# Editing a nanobody against DNA polymerase subunit beta

Target, DNA polymerase subunit beta from Oscillatoriales (possibly a single domain): MKIREILQQKREEILNLAAQHGASNIRIFGSVARDEEREDSDIDFLVDMESDRSLLDRIGLIQDLEDLLGLSTVLK

Starting nanobody (VHH): QVQLQESGGGLVQAGGSLRLSCAASGNISGITAKGWYRQAPGKEREFVAGIGRTLPEYADSVKGRFTISRDNAKNTVYLQMNSLKPEDTAVYYCAAALPGYKGNYWGQGTQVTVSS

In silico complex, binder last:
Amino acid sequence: MKIREILQQKREEILNLAAQHGASNIRIFGSVARDEEREDSDIDFLVDMESDRSLLDRIGLIQDLEDLLGLSTVLK
Amino acid sequence: QVQLQESGGGLVQAGGSLRLSCAASGNISGITAKGWYRQAPGKEREFVAGIGRTLPEYADSVKGRFTISRDNAKNTVYLQMNSLKPEDTAVYYCAAALPGYKGNYWGQGTQVTVSS
């Protein structure tokens, strides 16, 4: 199963988690965005964080996304 | 509401070690990340270390010297501080983030003083 298909199936859940942590404009990049992912590839996300949010919100979002997707996740 | 209580601060010689603890109580089920910040006199509060369910992150200045961990049964997060330097002298604050809430919950702080 392609990672892009998983992301589409879970799109609303991903957006909801991002909003809970004060993240918006969530996008993918890297090998997944190019459909070049390998089995051990990270999912690379780019987000905009609200100005009043801390690094703890970013850590929580990374952890929730890894829990939701079952895949290693990088947040930039 | 969430209450955070730090302990374990004190005076230590350079090169020494301290272990800080932060116990969480109240409505803690929604906490997604906990961590430590510090504030030296005349400086802004800065991030030291944080941990989600299992994923730790560290400020560059403490990598390799400090270790964050948690004990879920006690709702407690720990900061093991090794190879302490005078530059680590600060008030250390425990912090917690919850989804849907702007800002962190903060403890009252614990003083760490590292003498040369």
């Amino acid at each position: 199963m392609k990672i892009r298909e998983i992301l589409q199936q879970k799109r609303e859940e991903i957006l909801n988690l991002a909003a809970q942590h004060g993240a918006s404009n969530i996008r993918i990049f890297g090998s997944v965005a190019r459909d070049e992912e390998r089995e051990d590839s990270d999912i690379d996300f780019l987000v905009d964080m609200e100005s009043d949010r801390s690094l703890l919100d970013r850590i929580g979002l990374i952890q929730d996304l890894e829990d939701l997707l079952g895949l290693s996740t990088v947040l930039k | 509401q969430v209450q955070l209580q730090e302990s374990g601060g004190g005076l230590v010689q350079a090169g020494g070690s301290l272990r800080l603890s932060c116990a969480a109580s109240g409505n803690i089920s929604g906490i997604t990340a906990k961590g430590w910040y510090r504030q030296a006199p005349g400086k802004e509060r800065e991030f030291v270390a944080g941990i989600g369910r299992t994923l730790p992150e560290y400020a560059d200045s403490v990598k390799g010297r400090f270790t964050i961990s948690r004990d879920n049964a006690k709702n407690t997060v720990y900061l093991q501080m090794n190879s302490l330097k005078p530059e680590d002298t600060a008030v250390y604050y425990c912090a917690a983030a919850l989804p849907g809430y702007k800002g962190n919950y903060w403890g009252q702080g614990t003083q760490v003083t590292v003498s040369s």

The site lay mostly on the target's helices. It combined a hydrophobic patch (Leu55, Leu56, Ile59, Ile62) with polar neighbors (Gln20, His21, Gln63, Asp64, Asp67) and a loop carrying Glu50, Asp52, Arg53 and Ser54. The nanobody met it with all three CDRs and with framework residues Tyr37 and Phe47. Both chains are numbered sequentially, without an antibody numbering scheme.

All structures and outcomes here came from computation, and no affinity was measured. Each round edited the nanobody and was compared with the current lead, initially the starting design.

## The CDRs against the helices

Round 1 changed threonine 32 to arginine, glycine 52 to serine and alanine 97 to leucine, and the variant ranked worse. In the lead, Thr32 of CDR1 rested against the target's His21, Gly52 of CDR2 grazed Ile59 and Gln63, and Ala97 of CDR3 packed on Leu56. The variant could not be placed reliably. Every edit added bulk near the target, so crowding was plausible, though no single edit could be blamed.

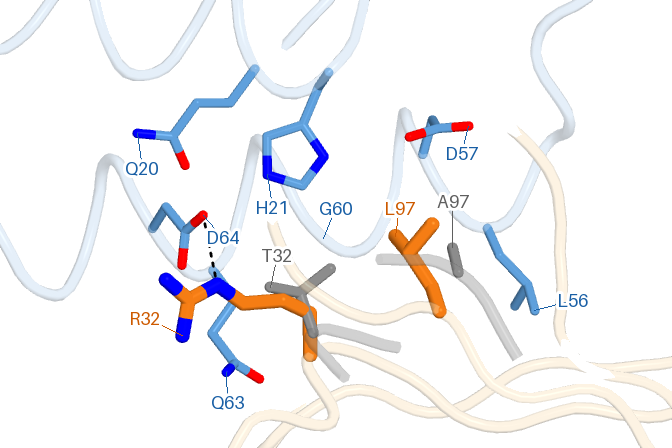
Threonine 32 to arginine and alanine 97 to leucine near the target's His21 and Leu56, with old side chains gray, new ones orange and target residues blue. Here and below, any dashes link polar atoms that lie close in one sampled model; a bond that most other predictions lack is treated as absent in the text.

Round 2 tried threonine 32 to leucine alone. Predicted binding was weaker, and the binding geometry became uncertain. Leucine is longer than threonine and lacks its hydroxyl, so the spot beside the target's His21 may have suited a compact polar side chain better than a hydrophobic one.

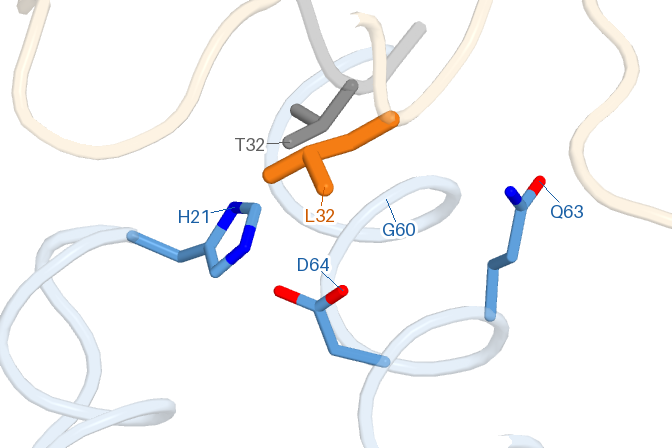
Threonine 32 to leucine, with the target's His21, Gly60, Gln63 and Asp64.

In round 3, glycine 50 to glutamate ranked far worse. This CDR2 glycine had lain lightly against the target's Leu56 and Ile59. No dependable model of the variant complex emerged, but the old position suggested a reason: glutamate would push both bulk and charge into a hydrophobic patch.

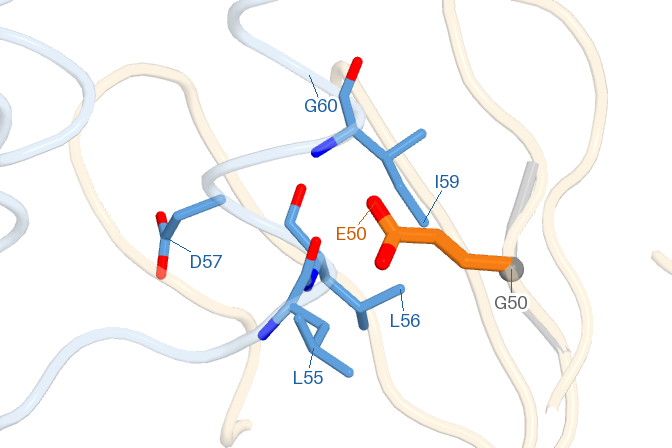
Glycine 50 to glutamate, laid onto the earlier pose beside the target's Leu55, Leu56 and Ile59.

## The polar edge and the hydrophobic patch

Round 4 paired arginine 53 to tyrosine with asparagine 104 to threonine, which was predicted to destabilize the complex. The nanobody's Arg53, in CDR2, had formed a salt bridge with the target's Asp67, besides packing on Gln63 and making a backbone hydrogen bond to it. Asn104, in CDR3, had hydrogen-bonded to the target's Ser54. The new pose was unresolved, but tyrosine cannot form a salt bridge, and the shorter threonine might not have reached the serine.

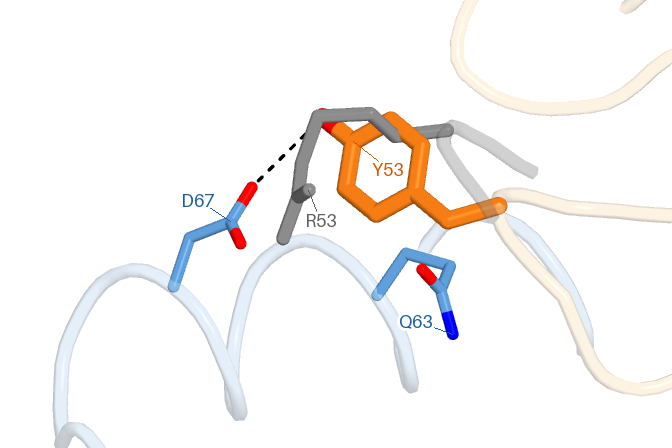
Arginine 53 to tyrosine, with the target's Gln63 and Asp67.

Round 5 changed arginine 53 to histidine and asparagine 104 to leucine. This pair also ranked worse and gave no trustworthy pose. Histidine is short and mostly neutral, a poor substitute opposite the target's Asp67, while a leucine side chain cannot hydrogen-bond to Ser54. Either loss could have mattered.

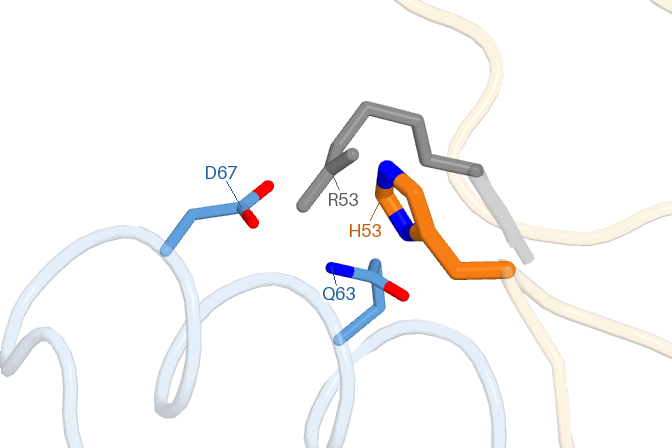
Arginine 53 to histidine beside the target's Gln63 and Asp67.

Round 6 combined glycine 50 to leucine, isoleucine 51 to phenylalanine and glycine 52 to isoleucine; predicted binding was much weaker. All three original CDR2 residues had brushed the target's Ile59, and the variant found no convincing placement. Hydrophobic side chains might seem a natural match here, but the light contacts probably reflected a backbone lying close to the helix, with little room to fill.

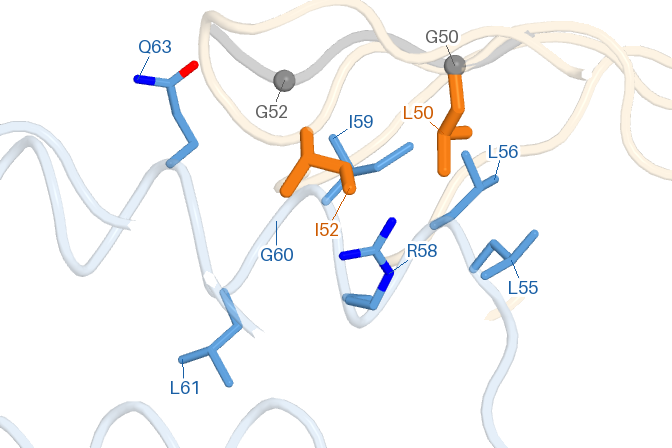
Glycine 50 to leucine and glycine 52 to isoleucine, laid onto the earlier pose near the target's Leu56, Ile59 and Gln63.

With threonine 32 to asparagine and arginine 53 to aspartate, round 7 ranked worse. Its contacts could not be assigned with confidence. In the old geometry, aspartate would have faced the target's Asp67 with a like charge where a salt bridge had been. Asparagine also changed the shape presented to His21, and the two effects were inseparable.

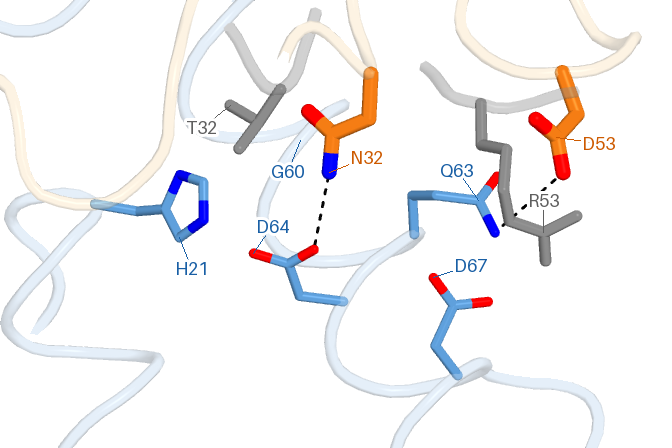
Threonine 32 to asparagine and arginine 53 to aspartate, with the target's His21, Gln63 and Asp67.

Round 8 made isoleucine 51 to asparagine, glycine 52 to arginine and glycine 103 to proline. The set was predicted to destabilize the complex and left its arrangement in doubt. Positions 51 and 52 had only skimmed the target's Ile59, and Gly103 of CDR3 had no lasting contact. The cost may have been partly internal, since residue 51 usually points into a nanobody's core and proline restricts a backbone that glycine leaves flexible.

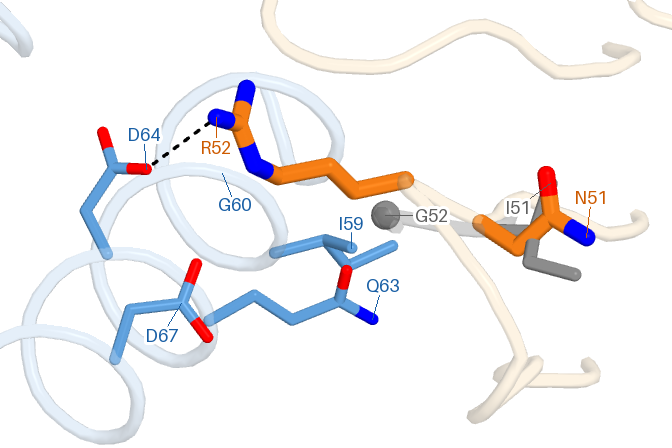
Glycine 52 to arginine and isoleucine 51 to asparagine near the target's Ile59, Gln63 and Asp64.

Threonine 54 to arginine, the sole edit of round 9, ranked worse. This CDR2 residue had made a backbone hydrogen bond to the target's Gln63. Such a bond could in principle survive a substitution, and with no reliable new pose the contacts did not explain the decline.

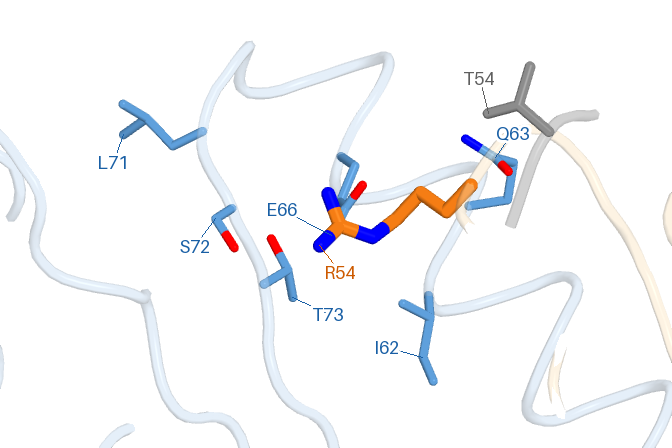
Threonine 54 to arginine, laid onto the earlier pose near the target's Ile62, Gln63 and Glu66.

Round 10 changed glycine 50 to alanine, and predicted binding was weaker. A single added methyl group, facing the target's Leu56 and Ile59, was enough to make the pose uncertain. Together with the larger losses in rounds 3 and 6, this suggested that position 50 had essentially no space for a side chain.

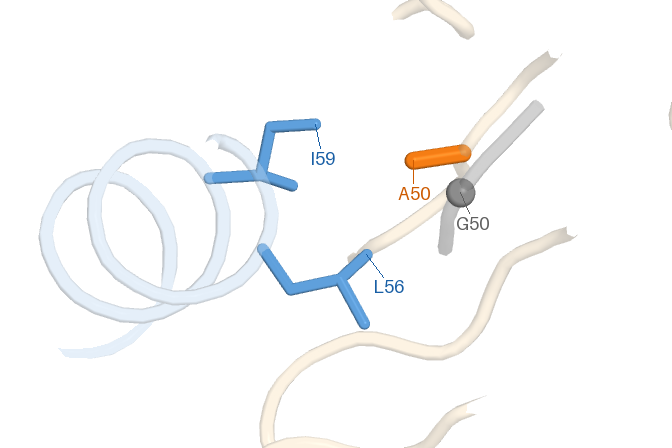
Glycine 50 to alanine, with the target's Leu56 and Ile59.

Round 11 joined glycine 35 to serine with arginine 53 to tyrosine and ranked far worse, without a credible pose. Gly35 of CDR1 had just reached the target's Leu56, and tyrosine again removed the charge that paired with Asp67. The drop exceeded that of round 4, which shared the tyrosine, hinting that serine fitted poorly by the hydrophobic patch. Neither round isolated an edit, however.

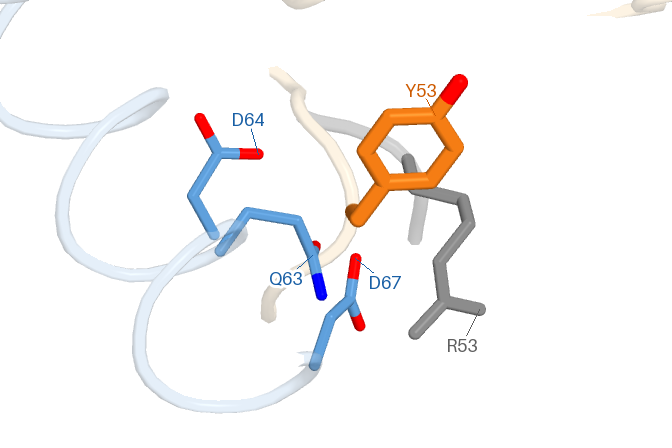
Arginine 53 to tyrosine, laid onto the earlier pose beside the target's Gln63, Asp64 and Asp67.

## CDR3 and CDR1

In round 12, leucine 98 to methionine left predicted binding about the same. Neither side chain kept up a contact with the target from this CDR3 position, so exchanging similar hydrophobic residues probably altered little. The edit was not kept.

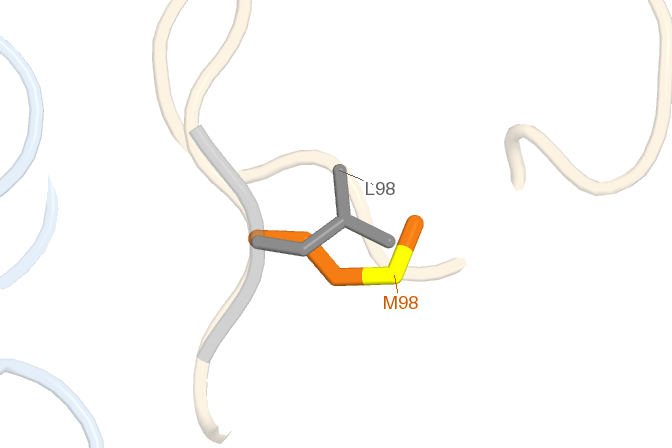
Leucine 98 to methionine, with no target residue near enough to draw.

Round 13 changed alanine 33 to tyrosine. The variant ranked far worse. Ala33, in CDR1, had nestled against the target's Leu56 and Ile59, and afterward the nanobody had no well-defined position. A large ring in a space fitted to a methyl group probably held the surfaces apart.

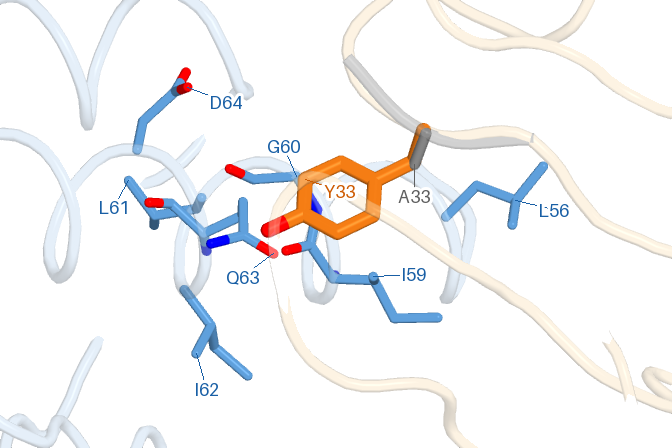
Alanine 33 to tyrosine, laid onto the earlier pose by the target's Leu56, Ile59 and Gly60.

Round 14 changed lysine 34 to methionine, which was predicted to stabilize the complex and became the current lead. Both side chains made only glancing contact with the target's Leu56. The gains appeared in CDR2: the nanobody's Arg53 formed a salt bridge with Asp64, its Thr54 added a hydrogen bond to Gln63, and its Leu55 packed on Glu66. Position 34 usually faces a nanobody's core, so replacing a buried charge may have settled the neighboring loops.

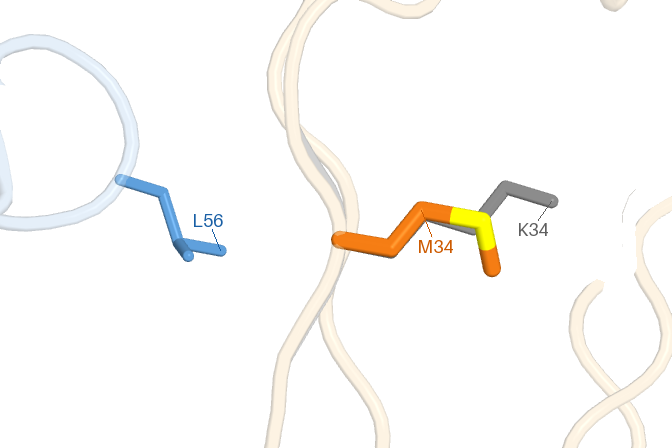
Lysine 34 to methionine beside the target's Leu56.

Round 15 combined isoleucine 28 to valine, proline 99 to isoleucine and lysine 102 to arginine. Predicted binding was stronger, and all three were carried forward. In CDR3, Pro99 had packed on the target's Gln20, whereas Ile99 covered His21 as well. Lys102 had leaned on the target's Asp52; Arg102 formed salt bridges with Glu50 and Asp52, although it also approached the like charge of the target's Arg53. Position 28 in CDR1 stayed out of contact, and the nanobody's Thr32 gained packing on Gly60. Broader packing and charge pairing were both plausible contributors.

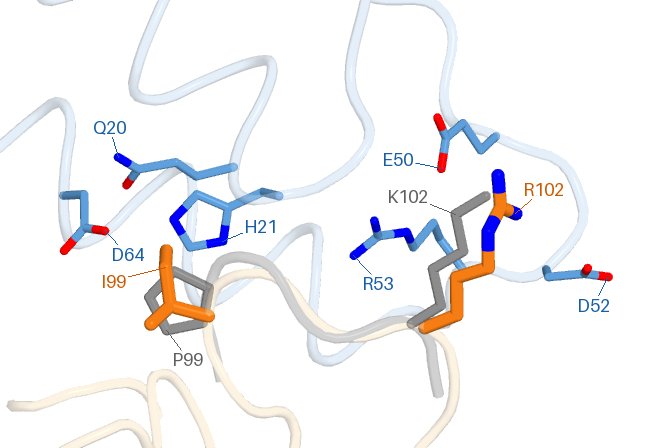
Lysine 102 to arginine and proline 99 to isoleucine, with the target's Gln20, His21, Glu50, Asp52 and Arg53.

## CDR2 and CDR3 across the site

Round 16 made glycine 52 to lysine and isoleucine 99 to serine, and ranked worse than the current lead. Lys52 packed on the target's Gly60 and Gln63 and formed a salt bridge with Asp64. The nanobody's Glu57 paired with the target's Arg58, and its Arg102 no longer sat near the target's Arg53. However, Ser99 lost His21 and scarcely reached Gln20, while Thr32 came off Gly60. Lost packing, or strain from fitting in the lysine, may have outweighed the new salt bridges.

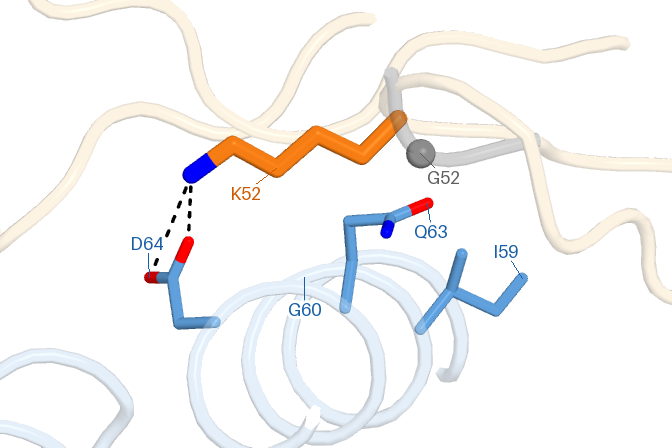
Glycine 52 to lysine among the target's Ile59, Gly60, Gln63 and Asp64.

In round 17, glutamate 57 to arginine and tyrosine 101 to glutamate ranked better, giving a new lead. Arg57 in CDR2 packed on the target's Ile59, as the glutamate had. Glu101 in CDR3 kept the tyrosine's backbone hydrogen bond to the target's Arg53. These unchanged contacts did not explain the gain, though longer-range electrostatics might have contributed.

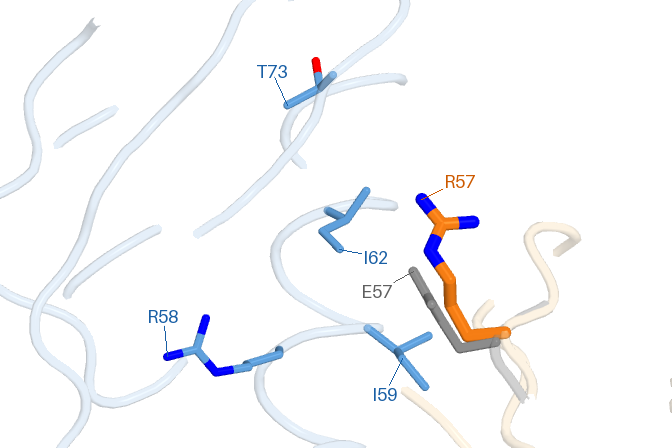
Glutamate 57 to arginine near the target's Arg58, Ile59 and Ile62.

Round 18 changed glycine 50 to aspartate, alanine 95 to valine and glutamate 101 to tyrosine. Together they were predicted to destabilize the complex severely, and no firm pose remained. Gly50 and Ala95, at the base of CDR3, had both grazed the target's Leu56. Tyr101 had been compatible with earlier leads, so suspicion fell on the added bulk by the hydrophobic patch, especially a charged side chain at position 50.

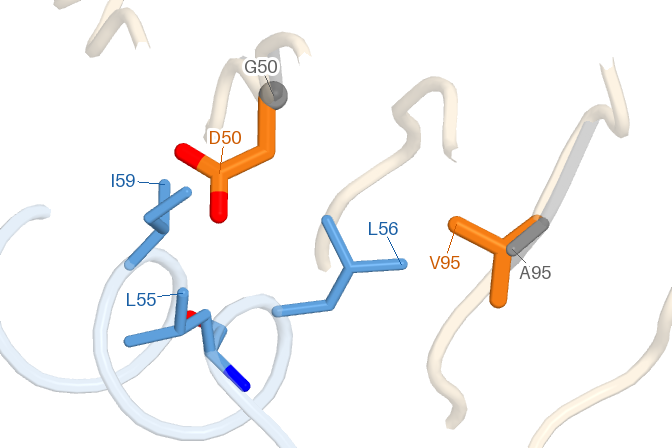
Glycine 50 to aspartate and alanine 95 to valine, laid onto the earlier pose by the target's Leu55, Leu56 and Ile59.

Round 19 brought together glycine 30 to serine, glycine 52 to alanine and proline 56 to alanine. Predicted binding was stronger, and the edits were kept. Ala52 packed on the target's Ile59 and Gln63, which glycine had only brushed. Positions 30 in CDR1 and 56 in CDR2 had no persistent contact before or after, while the nanobody's Gly103 gained a backbone-to-backbone hydrogen bond with the target's Asp52. The methyl at 52 may have filled a small gap, but altered loop flexibility could also have helped.

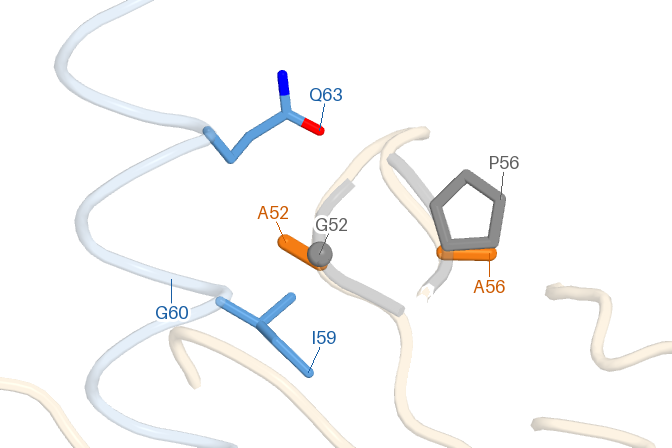
Glycine 52 to alanine and proline 56 to alanine, with the target's Ile59, Gly60 and Gln63.

## The whole interface

The round 19 design was the best overall. It carried the edits of rounds 14, 15, 17 and 19, ranked far better than the start and had a confidently predicted interface.

Final nanobody: QVQLQESGGGLVQAGGSLRLSCAASGNVSSITAMGWYRQAPGKEREFVAGIARTLARYADSVKGRFTISRDNAKNTVYLQMNSLKPEDTAVYYCAAALIGERGNYWGQGTQVTVSS

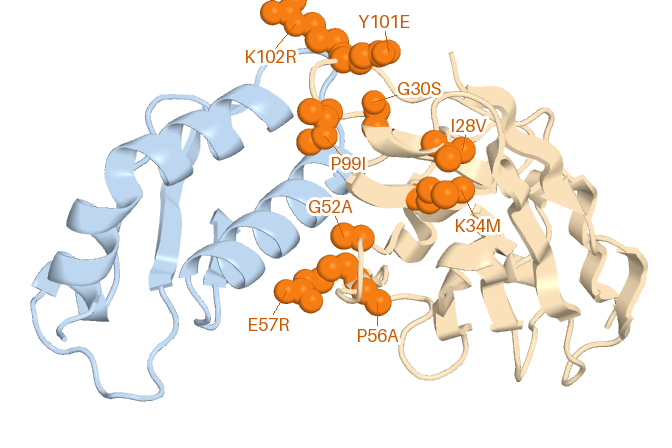
The final complex, with the target pale blue, the nanobody pale orange and side chains that differ from the start as orange spheres.

The predictions favored a close, low-profile fit over the target's Leu55, Leu56 and Ile59. The nanobody's Tyr37 and Phe47 supplied aromatic packing there, alongside small residues: Ala33, Ala97 and, above all, Gly50. Alanine at 52 belonged to the best design, whereas serine and larger residues appeared only in poorer variants, always with other edits. Behind this surface, methionine was favored over lysine at 34.

Around the patch, the preferred design engaged the target's Gln63 through nanobody residues 53 to 55, with Arg53 reaching Asp67. Thr32 hydrogen-bonded to the target's His21, Ile99 covered Gln20 and His21, and Gly100 bonded to the backbone of Gln20. Along the target's loop, the nanobody's Arg102 paired with Glu50, while Glu101, Gly103 and Asn104 hydrogen-bonded to Arg53, Asp52 and Ser54, respectively. Several of these residues were never varied alone, so their individual value remained uncertain.

The predictions argued against any side chain at 50, a bulky ring at 33, leucine at 32 and arginine at 54. Less directly, they disfavored giving up the positive charge at 53 or shrinking residue 99. Overall, they favored small residues against the hydrophobic center, with longer, charged side chains kept to its rim.